A glutamate on a helix of Arabidopsis RESPONSE TO ABA AND SALT 1 (RAS1) sat cupped in hydrogen bonds from a single loop of the starting antibody Fv. That structure, like every structure and shift in binding described here, was computed rather than measured.

Target: MPNTSSSQSFTIFVDGWLIRHRYFVEQLMCASSLDETNRISLEEQQSLVAQFLSHCLQYYQEKFASVSLAGDNVFTFFCPPWFNSYAKLILWVGDFKPSLVFKLTEVSVADLTRHQKDRISSLKSETRRKEREVMRDFALVQQSVADPPVMLAARRVGAVGMVDGEETDLEEAMEVLKAGMAAAMNNADQLRCSTVGKVVEILTPPQAIKVLRTIGQLHLRLRDRDQERA

Starting design: VH: EVQLVQSGGGLVKPGGSLRLSCAASGFTFSSYSMNWVRQAPGKGLEWVSSISTRSSYIYYADSVKGRFTISRDNAKNSLYLQMNSLRAEDTAVYYCAREGIAVAGTDYYYGMDVWGQGTMVTVSS VL: DIQMTQSPSSVSASIGDRVTITCRASQGISTWLGWYQQKPGKAPKLLIYAASSLQSGVPSRFSGSGSGTYFTLTISSLQAEDFAVYFCQQGNSFPWTFGGGTKVDIK

A model of the two together, with the target as the first chain:
């Protein structure tokens, strides 16, 4: 039986995506190197930045398709098997918190101008506000499990004997919950993508290369198996 | 012109060793992952090994693991395959191939887009 | 390992014929599939990458389609230079694996 839209199918996609990701991290490491004899041109740096962002976008596009089209277990994407045990402790709505990029920028770039710092500070405040909005909307989805129709259906399923139709009501309530969770994750992913994109727009290509290298390296580390060395 | 030129093949007895070389020209070698692929006489293609652009990631087929070593020298634009403890089933034409980089700005794709001419390795008593 | 099952193993065709070759993956491989042509005594030549993208310099009579586990290579009007062996290859997971090949012979 073909397995075209499951969370297992996305896990297999991630294996192939990570092979391409390793290629990009090596290119970003080379481009950010202090070895002047191998420095690529500014035009090549701009192209590498664009290619890496497109590579990352492909990940979230495929994730969106898998989450949106699936009779899949959406819950797997909130505790994904493609992250190691350490990474799972720090996940925010199934992936990295958008505002993490600001800490990674700070540790990666030593030569931010005052103008860049002001723009990044403004973006950080906006991003934290949007993070709170995502969490508020997600909390409303979680609270919907406690809505009276759902609680009444759940009590009837757990009580002595089941009545036809009550099982269907619970099933429908679970589908609404899954849809809400998928929407919350998609909103979080949109914020992740837009935040990285906006940071890159503020930075010069050499600065962006350093930030994207750090993001790429961290991404590999948090997907390494628990027994693998860095 | 983009080229991969191979050398180093030959006839060797079982248990012997050979080192295959692949010299790149016409492109920035250090920007491409590299592969070895072999083809036994009258048979299909079998992937042997891959090496990333900076040698940070190296992969082998199970059939050659522990016996073959892939390496590259980016300063010399050269790819190598050291083959030890050779067996009769290693008899094949060996190709080096670069892994292509996507040319479209909105998508990226990889395939083995440039191949060397092939080097025959014969392992027999 | 992801096994690639290619069919048919051979086909006899005339110039101008439409030829379709199929490739089935044992697991989903998204669109990370390449098609290669190999003529006797020559290295393989990449025709199609990413399942459906035509490599530079390859005639438009070649096309690829599919995603997931089922893929096709189509030659819309066979030419004399198209008599060769064709291979699919998955690029989702190591080890990279090839189909068994399809020999396209003149009828």
């Amino acid at each position: 039986m073909p397995n075209t839209s499951s969370s297992q199918s996305f896990t297999i996609f991630v294996d192939g995506w990570l092979i391409r990701h390793r290629y990009f991290v090596e290119q970003l490491m080379c481009a950010s190197s202090l070895d002047e004899t191998n420095r690529i041109s500014l035009e090549e740096q701009q192209s590498l930045v664009a290619q890496f962002l497109s590579h990352c976008l492909q990940y979230y596009q495929e994730k969106f398709a898998s989450v949106s089209l699936a009779g899949d277990n959406v819950f797997t994407f909130f505790c994904p098997p493609w992250f190691n045990s350490y990474a799972k402790l720090i996940l925010w709505v199934g992936d990295f918190k958008p505002s993490l990029v600001f800490k990674l920028t700070e540790v990666s770039v030593a030569d931010l101008t005052r103008h860049q710092k002001d723009r990044i500070s403004s973006l950080k405040s906006e991003t934290r506000r949007k993070e709170r909005e995502v969490m508020r909307d997600f909390a409303l989805v979680q609270q919907s499990v406690a809505d009276p129709p759902v609680m009444l259906a759940a009590r009837r399923v757990g009580a002595v004997g089941m009545v036809d139709g009550e099982e269907t009501d619970l099933e429908e309530a679970m589908e609404v919950l899954k849809a809400g969770m998928a929407a919350a994750m998609n909103n979080a992913d949109q914020l992740r993508c837009s935040t990285v994109g906006k940071v890159v727009e503020i930075l010069t290509p050499p600065q962006a290369i350093k930030v994207l290298r750090t993001i790429g390296q961290l991404h590999l580390r948090l997907r390494d198996r628990d027994q693998e060395r860095a | 012109e983009v080229q991969l030129v191979q050398s180093g093949g030959g006839l060797v007895k079982p248990g012997g060793s050979l080192r295959l070389s692949c010299a790149a020209s016409g492109f920035t070698f250090s920007s491409y992952s590299m592969n070895w692929v072999r083809q036994a006489p009258g048979k299909g293609l079998e992937w042997v090994s891959s090496i990333s652009t900076r040698s940070s990631y190296i992969y082998y087929a199970d059939s050659v693991k522990g016996r073959f070593t892939i390496s590259r020298d980016n300063a010399k634009n050269s790819l190598y395959l050291q083959m030890n403890s050779l067996r009769a089933e290693d008899t094949a034409v060996y190709y080096c191939a670069r892994e292509g980089i996507a040319v479209a700005g909105t998508d990226y794709y990889y395939g083995m887009d440039v191949w060397g001419q092939g080097t025959m390795v014969t392992v027999s008593s | 390992d992801i096994q690639m099952t290619q069919s048919p193993s051979s086909v006899s065709a005339s110039i101008g014929d439409r030829v379709t070759i199929t490739c089935r993956a044992s697991q989903g491989i998204s669109t990370w599939l390449g098609w290669y042509q190999q003529k006797p005594g020559k290295a393989p030549k990449l025709l199609i990458y990413a399942a459906s993208s035509l490599q530079s310099g390859v005639p438009s009579r070649f096309s690829g389609s599919g995603s997931g586990t089922y893929f096709t290579l189509t030659i819309s009007s066979l030419q004399a230079e198209d008599f060769a062996v064709y291979f699919c290859q998955q690029g989702n997971s190591f080890p990279w694996t090839f189909g068994g090949g399809t020999k396209v012979d003149i009828k």

Numbering is sequential along each chain. Antibody residues carry HC (heavy chain) or LC (light chain), and unprefixed residues belong to the target.

The glutamate was E26, held by HC S52, HC T53, HC R54 and HC S56 in CDR-H2. CDR-H3 lay against R20, Y23, F24, H55 and Q58, while the light chain covered the helical face from I12 to R20.

The first candidate, HC Y110S, paralleled the starting design in predicted binding. The CDR-H3 tyrosine had rested on R20, whereas serine made no lasting contact. New contacts from HC T106 to S54 and Q58 may have compensated. The starting design remained the running best.

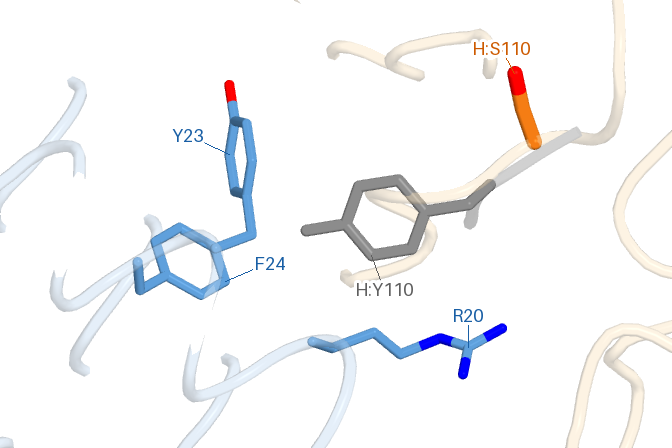
HC Y110S, with the old side chain gray, the new one orange, and target R20, Y23 and F24 blue. Throughout, dashed lines are the polar contacts of just the one model drawn; the discussion ignores those that don't recur across predictions.

Versus the running best, HC R54S + HC V103I was predicted to be about as good a binder. Serine traded arginine's packing on E26 and C30 for another hydrogen bond to E26, and the longer isoleucine reached Q51. HC S56 lost a bond to E26, so gains and losses may have cancelled. Neither change was kept.

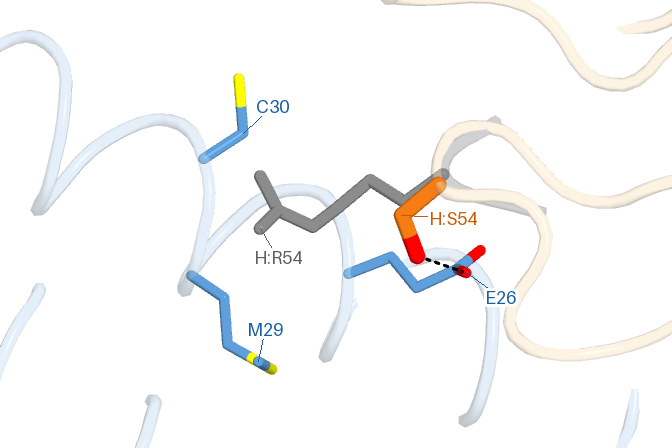
HC R54S beside target E26, M29 and C30.

When the binder took on HC I101L + HC D107K, the result was an improvement in modelled binding. Leucine left Y23 and only grazed F24 and Q51, while HC 107, previously out of contact, gained a backbone hydrogen bond to Q58. The pose shifted, and HC E99 formed a salt bridge with R20. Neither CDR-H3 change could be credited alone, and both were carried forward.

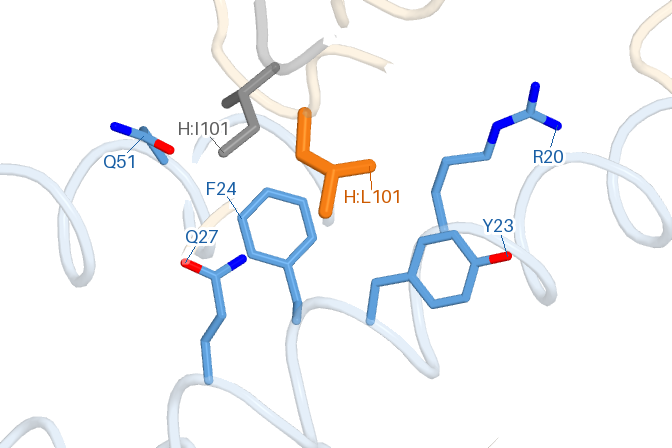
HC I101L among target Y23, F24 and Q51.

Next came HC R54S + HC L101I + HC Y109T. It hurt predicted binding and was dropped. Serine gave up the packing on E26 and C30, isoleucine settled against Y23 and F24, and HC 109 had no stable contact either way. With several backbone hydrogen bonds gained elsewhere, the contacts did not readily explain the loss.

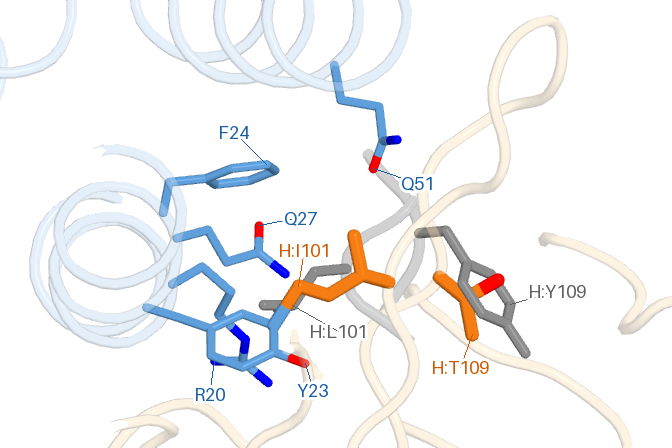
HC L101I + HC Y109T with target R20, Y23 and F24.

The HC L101I + HC Y108D candidate underperformed the running best in computed binding. Isoleucine returned to Y23 and aspartate hydrogen-bonded to Q58, but the tyrosine's packing on H55 and Q58 vanished and the pose moved. A small, charged side chain was probably a poor substitute for that broad ring.

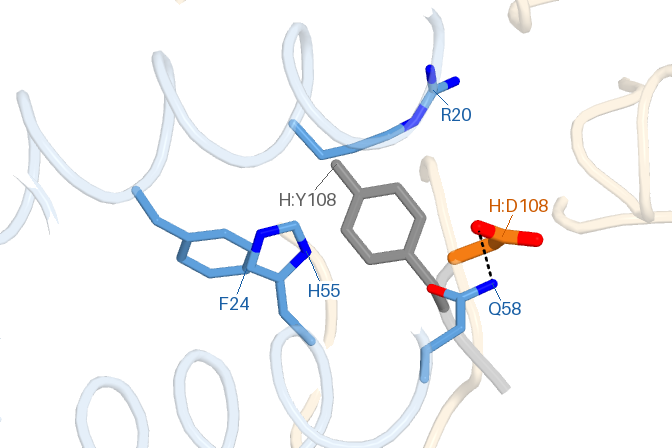
HC Y108D near target F24, H55 and Q58.

Against the running best, HC T106N + LC Q55E was modelled as a roughly equal binder. Threonine had only brushed Q58 and Q61, while asparagine packed and hydrogen-bonded with Q61. LC 55 stayed out of contact. The salt bridge from HC E99 to R20 disappeared, perhaps offsetting the gain, and the running best stood.

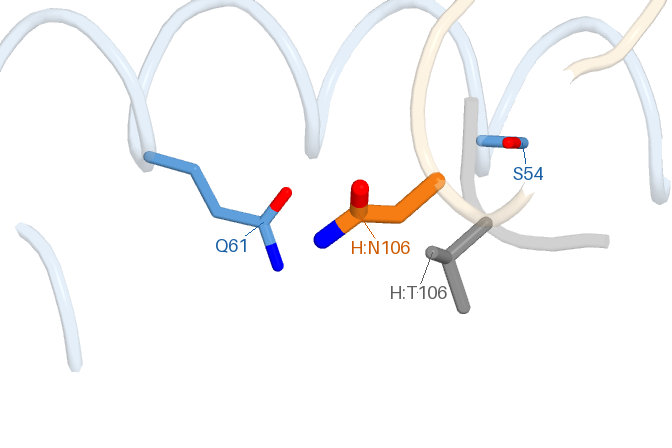
HC T106N with target S54 and Q61.

Giving the binder HC L101I + LC Q55E + LC S93R improved its predicted binding. In CDR-L3, a serine that had skimmed I19 became an arginine that lay against D15 and formed a salt bridge with it. HC I101 only grazed Q51, and LC E55 had no steady partner. The new charge pair seemed the likeliest cause, though it was never tested alone. All three changes were kept.

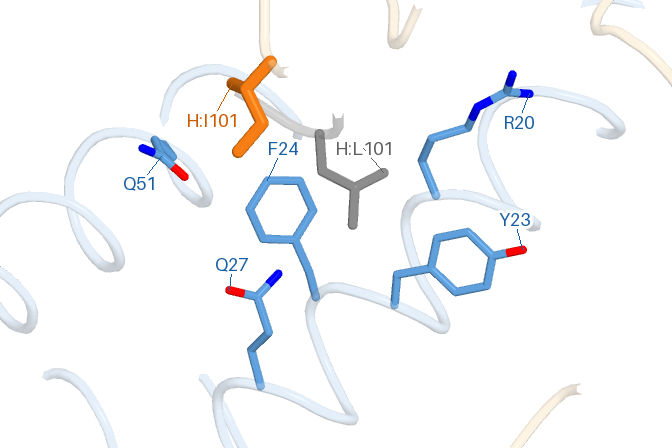
HC L101I among target Y23, F24 and Q51.

Consider HC S33Y + HC S50Y + HC R54S. It hurt modelled binding badly. HC Y33 pressed against Y23 and E26 and made several hydrogen bonds where serine had hardly reached Y23, while HC Y50 just brushed I19. But the pose shifted, the arginine's packing went, and HC S56 let go of E26. The added bulk may have disturbed the loop around the glutamate.

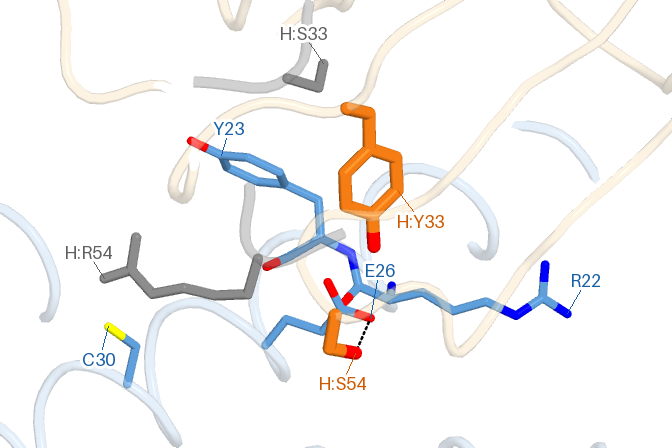
HC S33Y + HC R54S with target R22, Y23, E26 and C30.

The HC S50Y + HC R54S candidate fell short of the running best in predicted binding. Like the serine it replaced, tyrosine found no steady partner. HC S54 bonded to E26 but left C30, and HC S56 again lost E26. The milder decline suggested that HC S33Y had done additional harm in the previous candidate.

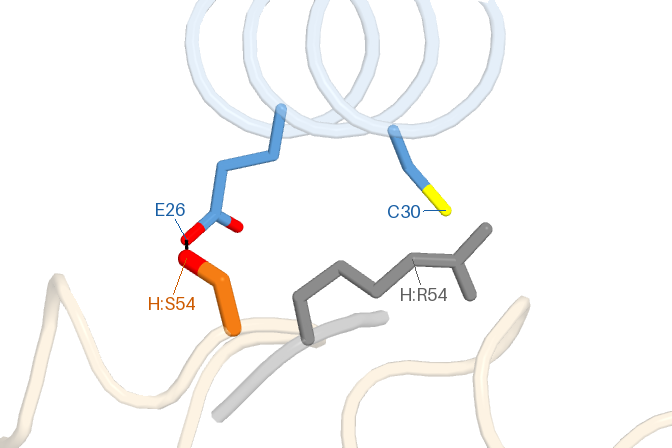
HC R54S beside target E26 and C30.

Versus the running best, HC S33H + HC S50Y + HC R54S was predicted to be a far weaker binder. Histidine and tyrosine both packed against Y23, with tyrosine adding a hydrogen bond, yet HC S56 once more lost E26. Two different rings at HC 33 had now worsened the same pair of changes, suggesting that a small residue fitted better, at least in that setting.

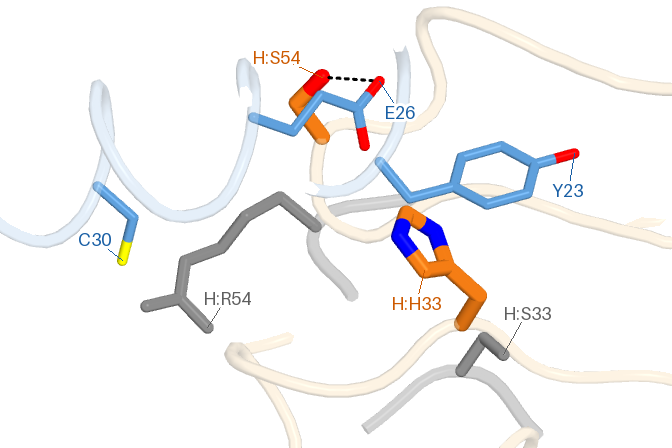
HC S33H + HC R54S with target Y23, E26 and C30.

When the binder took on HC S30N + HC S31R + HC K65E, the result was a slight gain in computed binding. In CDR-H1, two serines with little or no contact gave way to longer polar side chains. Asparagine hydrogen-bonded to N38, while arginine lay along Q27, formed a salt bridge with E44 and made a backbone hydrogen bond to Y23. Framework position HC 65 stayed off the target. This became the running best.

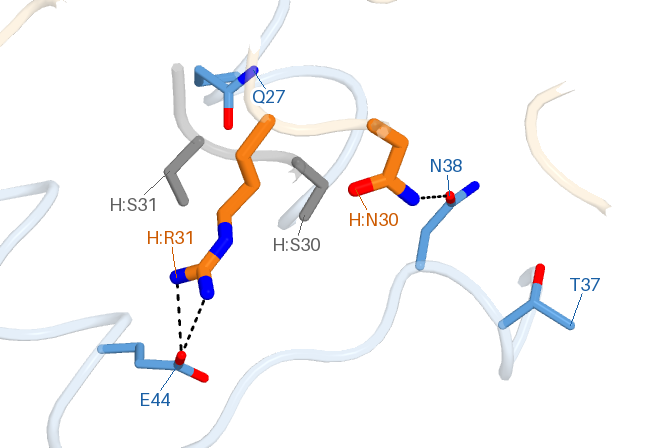
HC S30N + HC S31R with target Q27, N38 and E44.

Then came HC Y59W + HC E99R + LC R93W. It hurt predicted binding severely. The old residues had supplied light contacts with R22 and R20, plus the D15 salt bridge. No reliable pose emerged, so the new contacts were unknown. Removing a charge pair and placing a positive charge near R20 were both plausible causes.

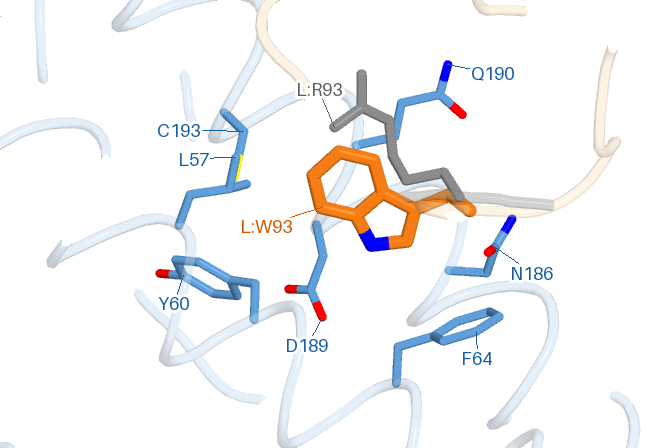
LC R93W, with the old binder laid onto the new pose, near target Y60, F64 and D189.

The HC R31L candidate roughly matched the running best in modelled binding and was not kept. Leucine gave up the E44 salt bridge but found nonpolar contacts on target A31 and L34, along with a backbone hydrogen bond to Q27. HC T28 picked up E44. This position apparently tolerated either a charged or a greasy side chain.

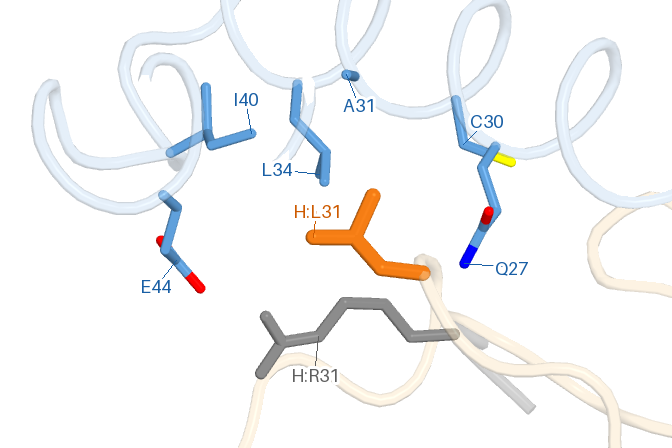
HC R31L among target Q27, A31, L34 and E44.

Compared with the running best, HC N30S + HC S50Y + HC R54S was predicted to be the weaker binder. HC 30 lost its bond to N38, HC 54 lost its packing on E26, M29 and C30, and HC Y50 made no lasting contact. HC S56 released E26, as it had whenever the latter two changes appeared together.

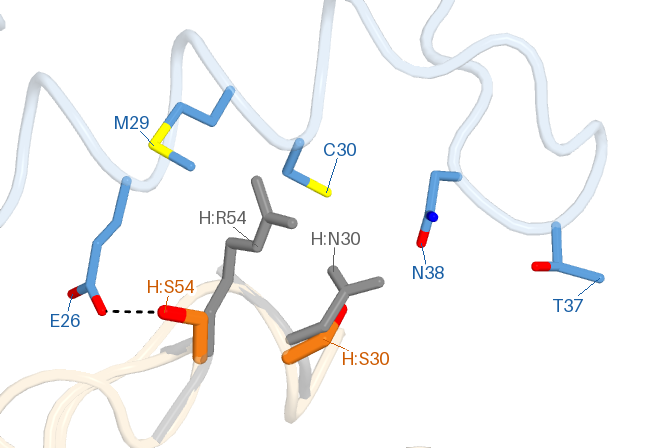
HC N30S + HC R54S with target E26, M29, C30 and N38.

The best design overall carried HC S30N + HC S31R + HC K65E + HC D107K + LC Q55E + LC S93R. It was predicted to bind far better than the start, with a confidently modelled interface.

Final design: VH: EVQLVQSGGGLVKPGGSLRLSCAASGFTFNRYSMNWVRQAPGKGLEWVSSISTRSSYIYYADSVEGRFTISRDNAKNSLYLQMNSLRAEDTAVYYCAREGIAVAGTKYYYGMDVWGQGTMVTVSS VL: DIQMTQSPSSVSASIGDRVTITCRASQGISTWLGWYQQKPGKAPKLLIYAASSLESGVPSRFSGSGSGTYFTLTISSLQAEDFAVYFCQQGNRFPWTFGGGTKVDIK

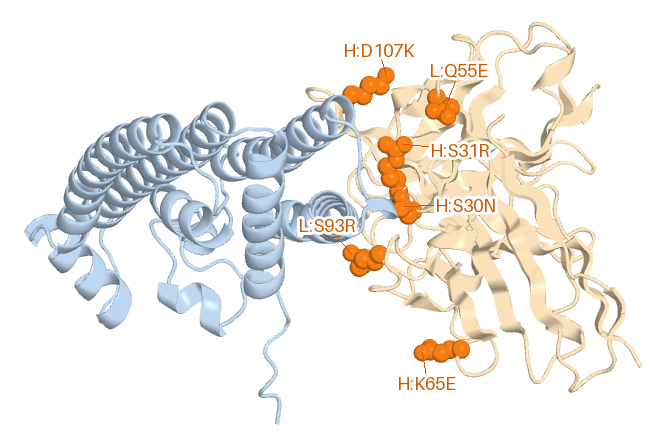
The final complex, with the target pale blue, the binder pale orange and the changed side chains as orange spheres.

The predictions favored a binder that surrounded E26 with small hydroxyl side chains at HC 52, HC 53 and HC 56, with HC R54 stretching over M29 and C30. Aromatic and aliphatic residues carried the rest of the core: HC I101 and HC V103 around F24, HC Y108 against H55 and Q58, LC W32 across F13 to R20, and LC F94 and LC W96 on I19. At the edges, the favored designs offered LC R93 to D15, HC N30 to N38 and HC R31 to E44, though each arrived with other changes. Leucine served about as well at HC 31, as did serine at HC 110.

The predictions argued against pairing HC S50Y with HC R54S, especially with a ring added at HC 33. They also disfavored combinations that put aspartate at HC 108, or that reversed the charge at HC 99 while removing LC R93. In these models, extra contacts did not rescue candidates in which HC S56 had lost both hydrogen bonds to E26.